Engineer: The target is a virulence factor domain-containing protein from Deinococcus: MSRNVLIRFVRPPPVKISVSKAVTRTRQWDGEKMAAFLQEGLEIWAADKYPEFEMRVATSRQAEIRFENWKPEKKDAEELRAEIGEQIGLVMEGIEPEDYLSE

The starting minibinder is: SLSREERYRELRKEYERRLRESSGENEEVRKLLFAFLNEVSPDVDPKSELFRRLQKLKLKFLGDVRRIIAKGKIPREVVLSKIDEFLDVLVQ

Modelled complex:
Amino acid sequence: MSRNVLIRFVRPPPVKISVSKAVTRTRQWDGEKMAAFLQEGLEIWAADKYPEFEMRVATSRQAEIRFENWKPEKKDAEELRAEIGEQIGLVMEGIEPEDYLSE
Amino acid sequence: SLSREERYRELRKEYERRLRESSGENEEVRKLLFAFLNEVSPDVDPKSELFRRLQKLKLKFLGDVRRIIAKGKIPREVVLSKIDEFLDVLVQ
Repeated sequence: MSRNVLIRFVRPPPVKISVSKAVTRTRQWDGEKMAAFLQEGLEIWAADKYPEFEMRVATSRQAEIRFENWKPEKKDAEELRAEIGEQIGLVMEGIEPEDYLSE
Repeated sequence: SLSREERYRELRKEYERRLRESSGENEEVRKLLFAFLNEVSPDVDPKSELFRRLQKLKLKFLGDVRRIIAKGKIPREVVLSKIDEFLDVLVQ
């Protein structure tokens, strides 16, 4: 039985673009596309250090990291949350907005 | 045992073969790249600066490939070129 790591992330705020002096458009982030890329990035990270982990990522209104099929001790869970948070940051730094923003 | 450069050369030859034998479908090609990136994960301290640099490079390659696939069928030569770029960085 794999150790499931369920990650919920909050999409960044929509991006506003001035089309003309009087016209502004709002571009939304494609949450499903971002979640898929984030999951791949976390899987690459986990393959070396935590090969028993099964990473799953989805968008949500609130950020959350949940562990299923095992219960890490509080200290270990805090360290895992910090490591995963750092990796999420690295993945997000590598996102090119034009690939994930709607028209 | 093989030197680092010899291991990477062997790995490059193996993935060229797998790509040639593959269907060429984008999903299969993407999975081959993912497998390659997992095979070139050296025994590097996860807390090191080198590990962070390698992770950024892997993420860049994954993002580049996803962008190309979204616009059409990815040529095998492009995938091999990305593999060569990654291996060149690792040999430095």

Analyst: All structures and binding outcomes here are predicted, not measured.

Engineer: What does R30L do in the binder's second helix?

Analyst: It ranks about the same, so the start remains the running best. Arginine forms a salt bridge with target E40, which leucine only grazes. That bridge may be dispensable, or shifts elsewhere, such as binder L62 settling against target F37, may offset its loss.

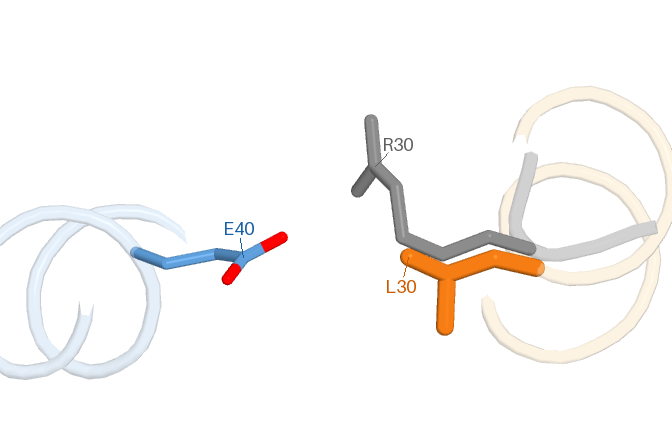
R30L beside target E40, with the old binder overlaid on the new pose, the old side chain gray, the new one orange and target residues blue. In every panel, a dashed line is a polar contact in that particular model; the text follows the consensus of the predictions, so the two can differ.

Engineer: And Q55T, in the third helix?

Analyst: That variant ranks worse. Glutamine lies against target W45, while the threonine version cannot be placed reliably. A shorter, branched side chain may lack the reach and suit the helix less well.

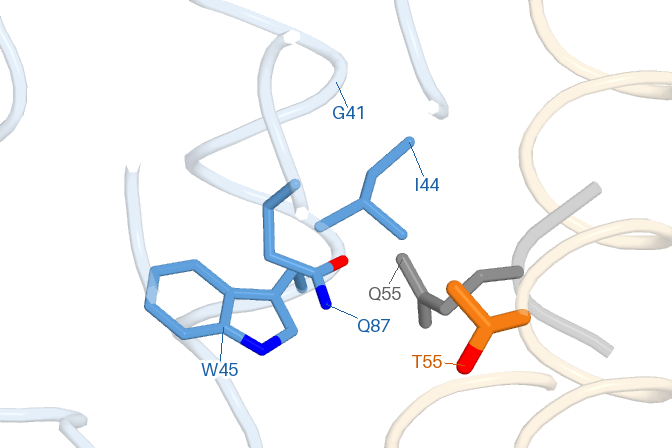
Q55T with target G41, I44, W45 and Q87.

Engineer: What about R67F, farther along that helix?

Analyst: It is strongly disfavored by the calculation. Arginine rests against target D99 and pairs with its negative charge. Phenylalanine cannot form that salt bridge, which may be why the binding arrangement becomes uncertain.

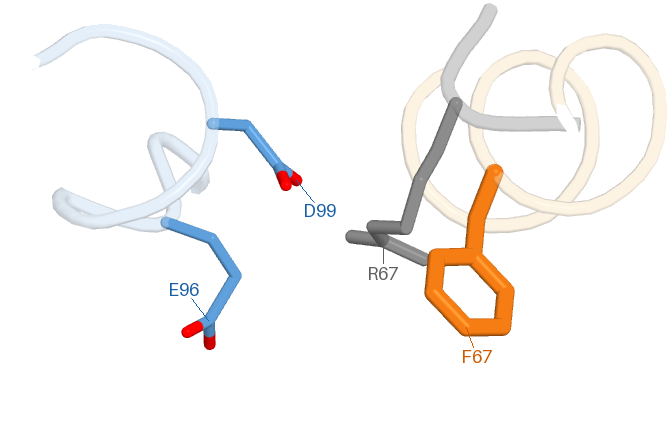
R67F near target E96 and D99.

Engineer: How do K58A and G63R fare together in the third helix?

Analyst: The modelled interaction gets much weaker, with no dependable pose. Binder K58 normally lies along target I44 and forms a salt bridge with D48, while binder G63 just brushes target F37. Alanine gives up reach and charge, and arginine may crowd the interface, but their effects cannot be separated.

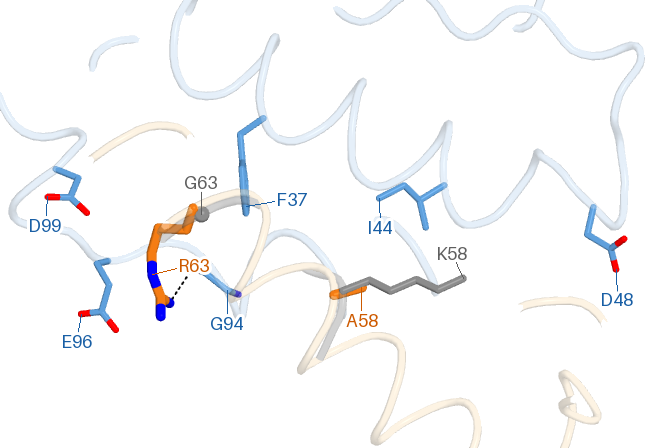
K58A and G63R with target F37, I44, D48, G94, E96 and D99.

Engineer: What happens with L59I, in the middle of that helix?

Analyst: It is predicted to improve binding greatly and becomes the running best. Leucine touches target G41, L90 and V91. Isoleucine keeps G41 and V91 but meets F37 in place of L90, and binder L62 also gains contact with F37. Both side chains are hydrophobic and equal in size, so branching nearer the backbone probably fits this nonpolar patch better.

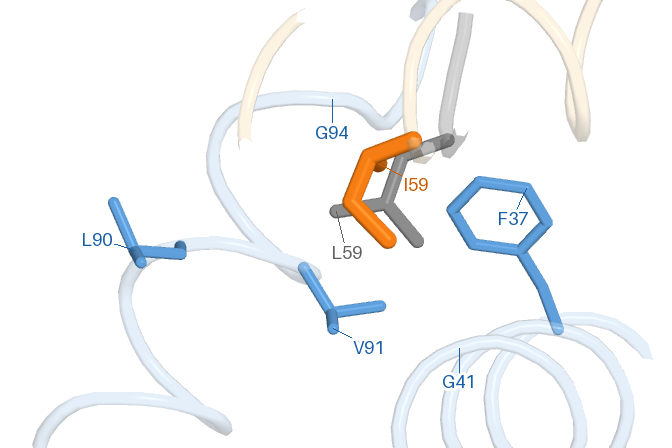
L59I among target F37, G41, L90, V91 and G94.

Engineer: With I59 carried forward, what does L62P do one turn along?

Analyst: It ranks far worse. Leucine sits against target F37, E40 and I44, whereas the proline variant has no trustworthy placement. Proline probably both removes that packing and disturbs the helix, since it cannot donate a backbone hydrogen bond.

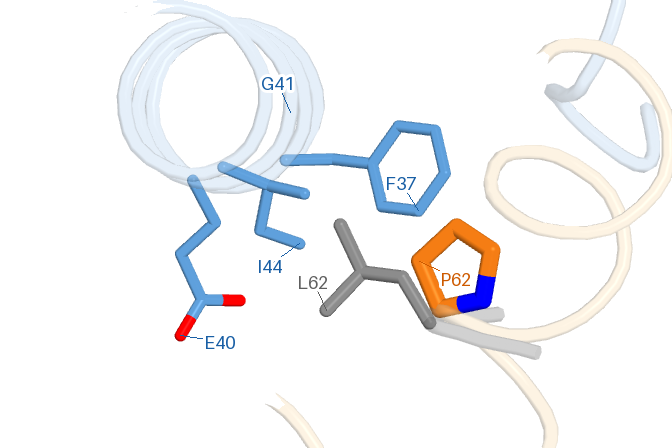
L62P overlaid on the earlier pose, with target F37, E40, G41 and I44.

Engineer: How does R67Y compare with the running best?

Analyst: It is predicted to impair binding severely. The salt bridge to target D99 disappears, and tyrosine finds no lasting partner. Binder N38 gains a hydrogen bond to the backbone of target I44, but binder K58 and I59 lose their packing on target I44 and G41, respectively. A hydroxyl on the ring apparently cannot replace a positive charge.

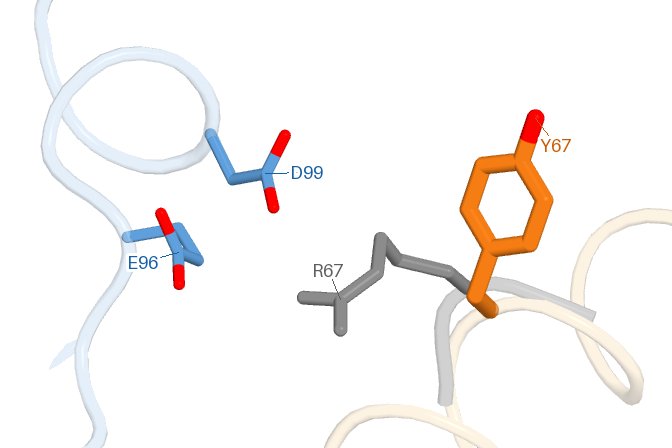
R67Y near target E96 and D99.

Engineer: What about D64I in the third helix, with K73R in the following loop?

Analyst: The ranking is essentially unchanged, and neither swap is kept. Neither position engages the target consistently before or after, which may explain the tolerance.

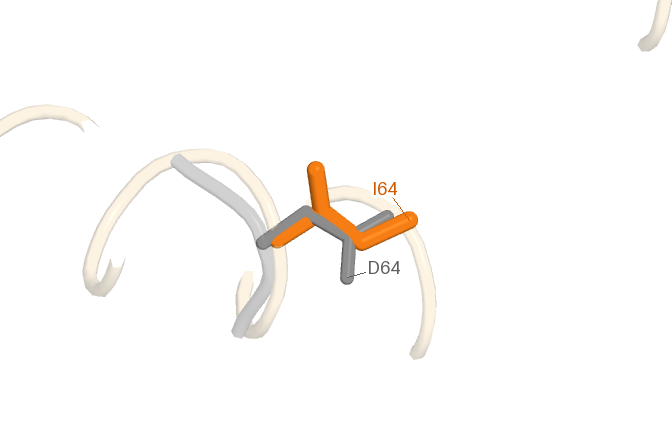
D64I, with no target residue close enough to draw.

Engineer: And R52F, early in the third helix?

Analyst: The calculation strongly disfavors it. Arginine's salt bridge with target E86 gives way to phenylalanine packing against target L90, and binder F51 gains contact with target W45. The added nonpolar contact seems a poor exchange for the charge pair.

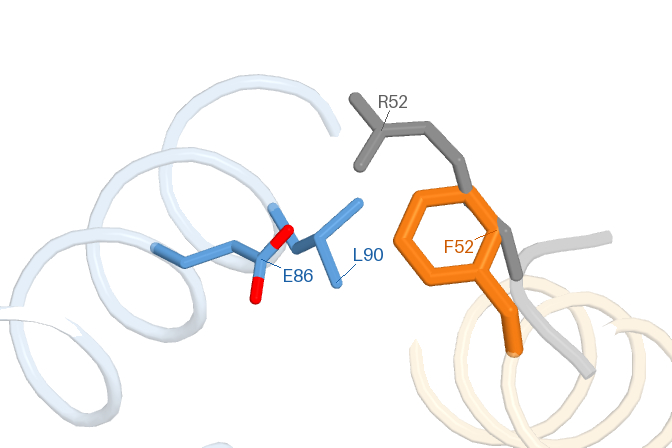
R52F with target E86 and L90.

Engineer: What comes of combining R30D and K58M, across the second and third helices?

Analyst: That variant ranks far worse, and its position on the target is unresolved. Aspartate puts a negative charge where arginine paired with target E40. Methionine might preserve lysine's packing on target I44, but not its salt bridge to D48. Either swap could be responsible, or both.

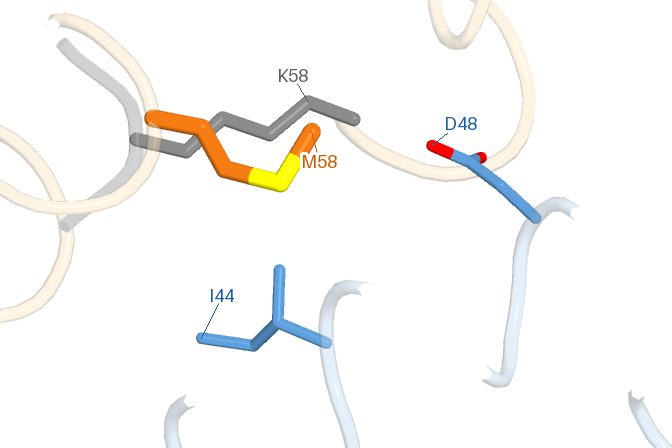
K58M overlaid on the earlier pose, with target I44 and D48.

Engineer: How does S41Y do at the end of the second helix?

Analyst: The modelled interaction becomes much weaker. Serine only skims target D48 in the running best, and tyrosine makes no stable contact. The large ring may be hard to accommodate, though the contacts do not explain so large a drop.

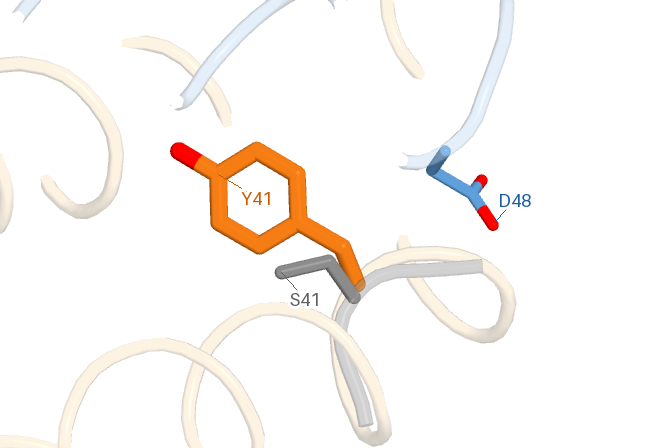
S41Y beside target D48.

Engineer: What if N38F in the second helix accompanies I59F in the third?

Analyst: Together they are predicted to impair binding greatly. Binder F38 keeps asparagine's contact with target D48 and adds A47, while binder F59 trades target F37 for L90. Binder Q55 gains a hydrogen bond to target Q87, and binder K56 a salt bridge to target E93, but binder K58 comes off target I44. The ring at 59 may be too bulky for its patch, although neither swap is tested alone.

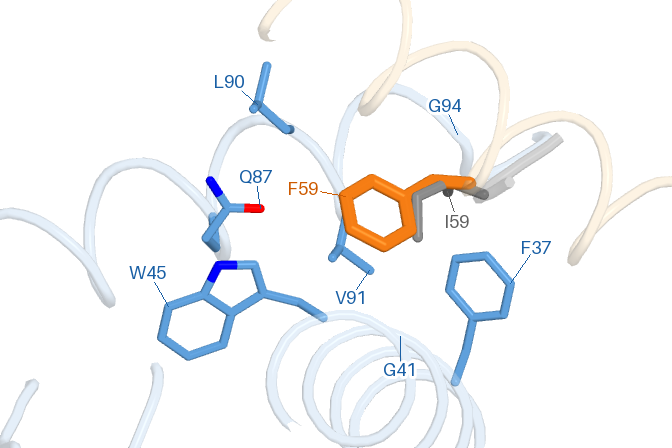
I59F among target F37, G41, W45, Q87, L90, V91 and G94.

Engineer: And L62A with R67V, both in the third helix?

Analyst: The pair ranks far worse and yields no reliable complex. Alanine is probably too small to cover target F37, E40 and I44 as leucine does, and valine cannot replace arginine's salt bridge with target D99. This fits the earlier swaps at both positions without showing which loss matters more.

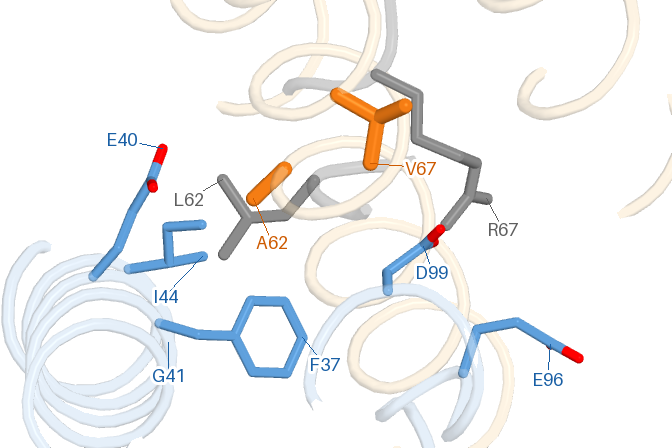
L62A and R67V with target F37, E40, G41, I44, E96 and D99.

Engineer: What does R52P do?

Analyst: It is disfavored by the calculation. The salt bridge to target E86 is lost, and proline makes no persistent contact of its own. As with phenylalanine, the missing charge is a plausible cause, and proline may also strain the helix.

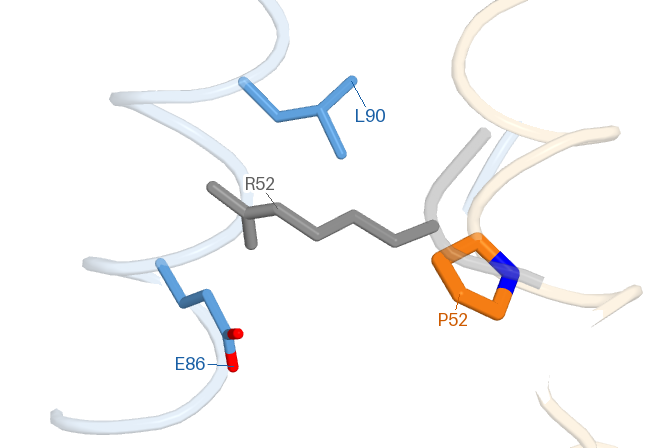
R52P near target E86 and L90.

Engineer: How about A70K, near the end of the third helix?

Analyst: Predicted binding gets much weaker. Alanine has no regular partner, whereas lysine brings its positive charge close to target K33. Repulsion is the likely cost, even though binder F51 and Q55 both gain contact with target W45.

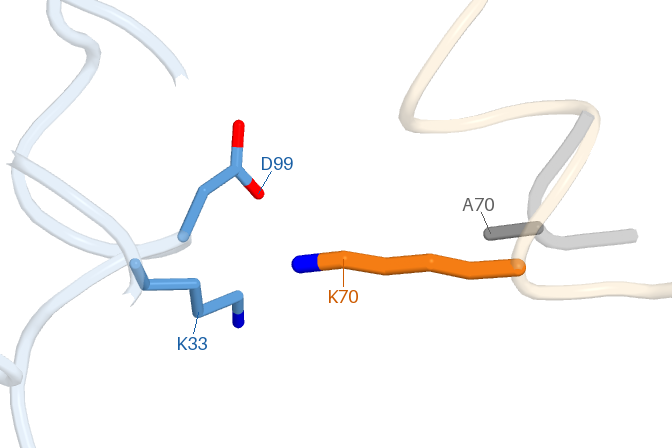
A70K with target K33 and D99.

Engineer: And L33F, in the binder's second helix?

Analyst: It ranks far worse. Neither leucine nor phenylalanine holds a contact with the target, so the interface offers no explanation. The larger ring might disturb the binder's own packing.

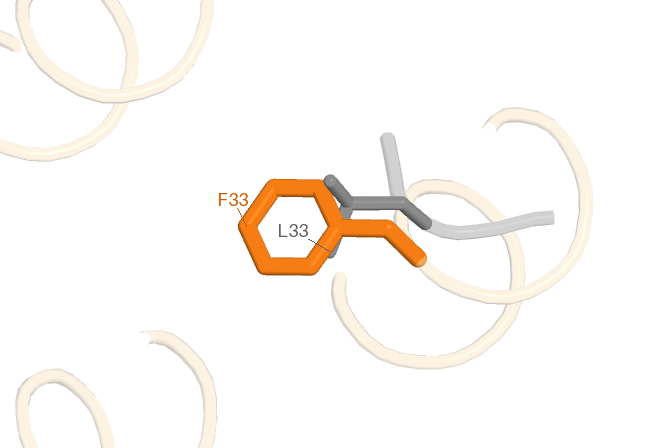
L33F, with no target residue near enough to show.

Engineer: What about N38H in the second helix together with F51Y in the third?

Analyst: The modelled interaction gets stronger, making this the running best. Where asparagine simply rests against target D48, histidine hydrogen-bonds to it and touches A47. Binder Y51 also hydrogen-bonds to target D48, where phenylalanine had no steady partner. Offering donors to that carboxylate plausibly helps, but neither swap can take the credit alone.

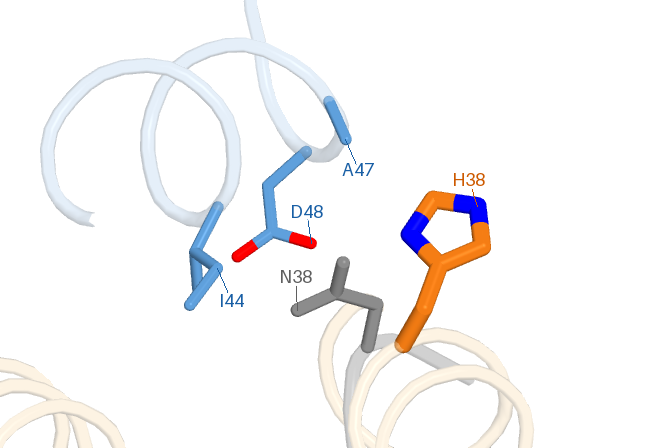
N38H with target I44, A47 and D48.

Engineer: With H38 and Y51 carried forward too, what does R30K do?

Analyst: It is favored by the calculation and is kept. Lysine forms a salt bridge with target E40, just as arginine does, so the contacts do not explain the gain. The shorter side chain may fit more comfortably. Since leucine ranks level with arginine in the starting design, charge alone is unlikely to be the explanation.

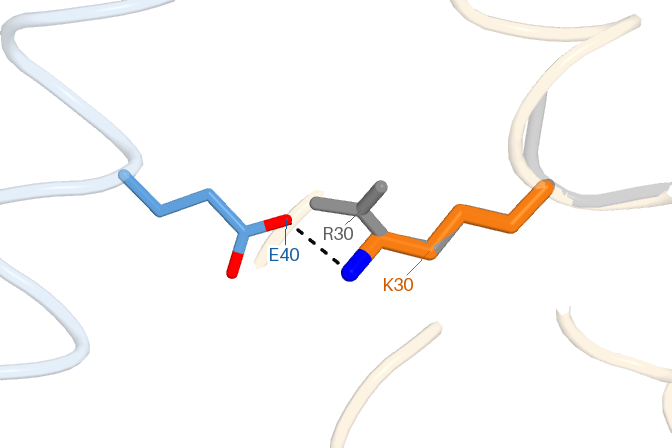
R30K beside target E40.

Engineer: Which design is best overall?

Analyst: The one carrying R30K, N38H, F51Y and L59I. It ranks far better than the start, and its interface is predicted with confidence: SLSREERYRELRKEYERRLRESSGENEEVKKLLFAFLHEVSPDVDPKSELYRRLQKLKIKFLGDVRRIIAKGKIPREVVLSKIDEFLDVLVQ

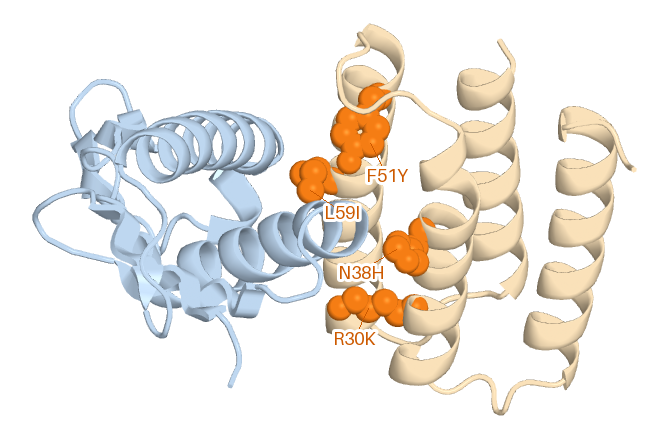
The whole final complex, with the target pale blue, the binder pale orange and side chains that differ from the start as orange spheres.

Engineer: What does this target want from a binder?

Analyst: The predictions favor a closely fitted hydrophobic center on the third helix: isoleucine at 59 against target F37, G41, L90 and V91, and leucine at 62 against target F37, E40 and I44. Beside them, binder F34 covers target I44, and binder Q55 and K56 lie against target L90.

Around that center, they favor positive side chains facing the target's acids: binder K30 and R66 with target E40, binder R52 with E86, binder K58 with D48, and binder R67 with D99. Target D48 also accepts hydrogen bonds from binder H38 and Y51, which are favored as a pair.

On the binder, the predictions argue against uncharged replacements at 52 or 67, proline at 62, threonine at 55, aromatic bulk at 33 or 41, and lysine at 70, where it approaches the target's own positive K33.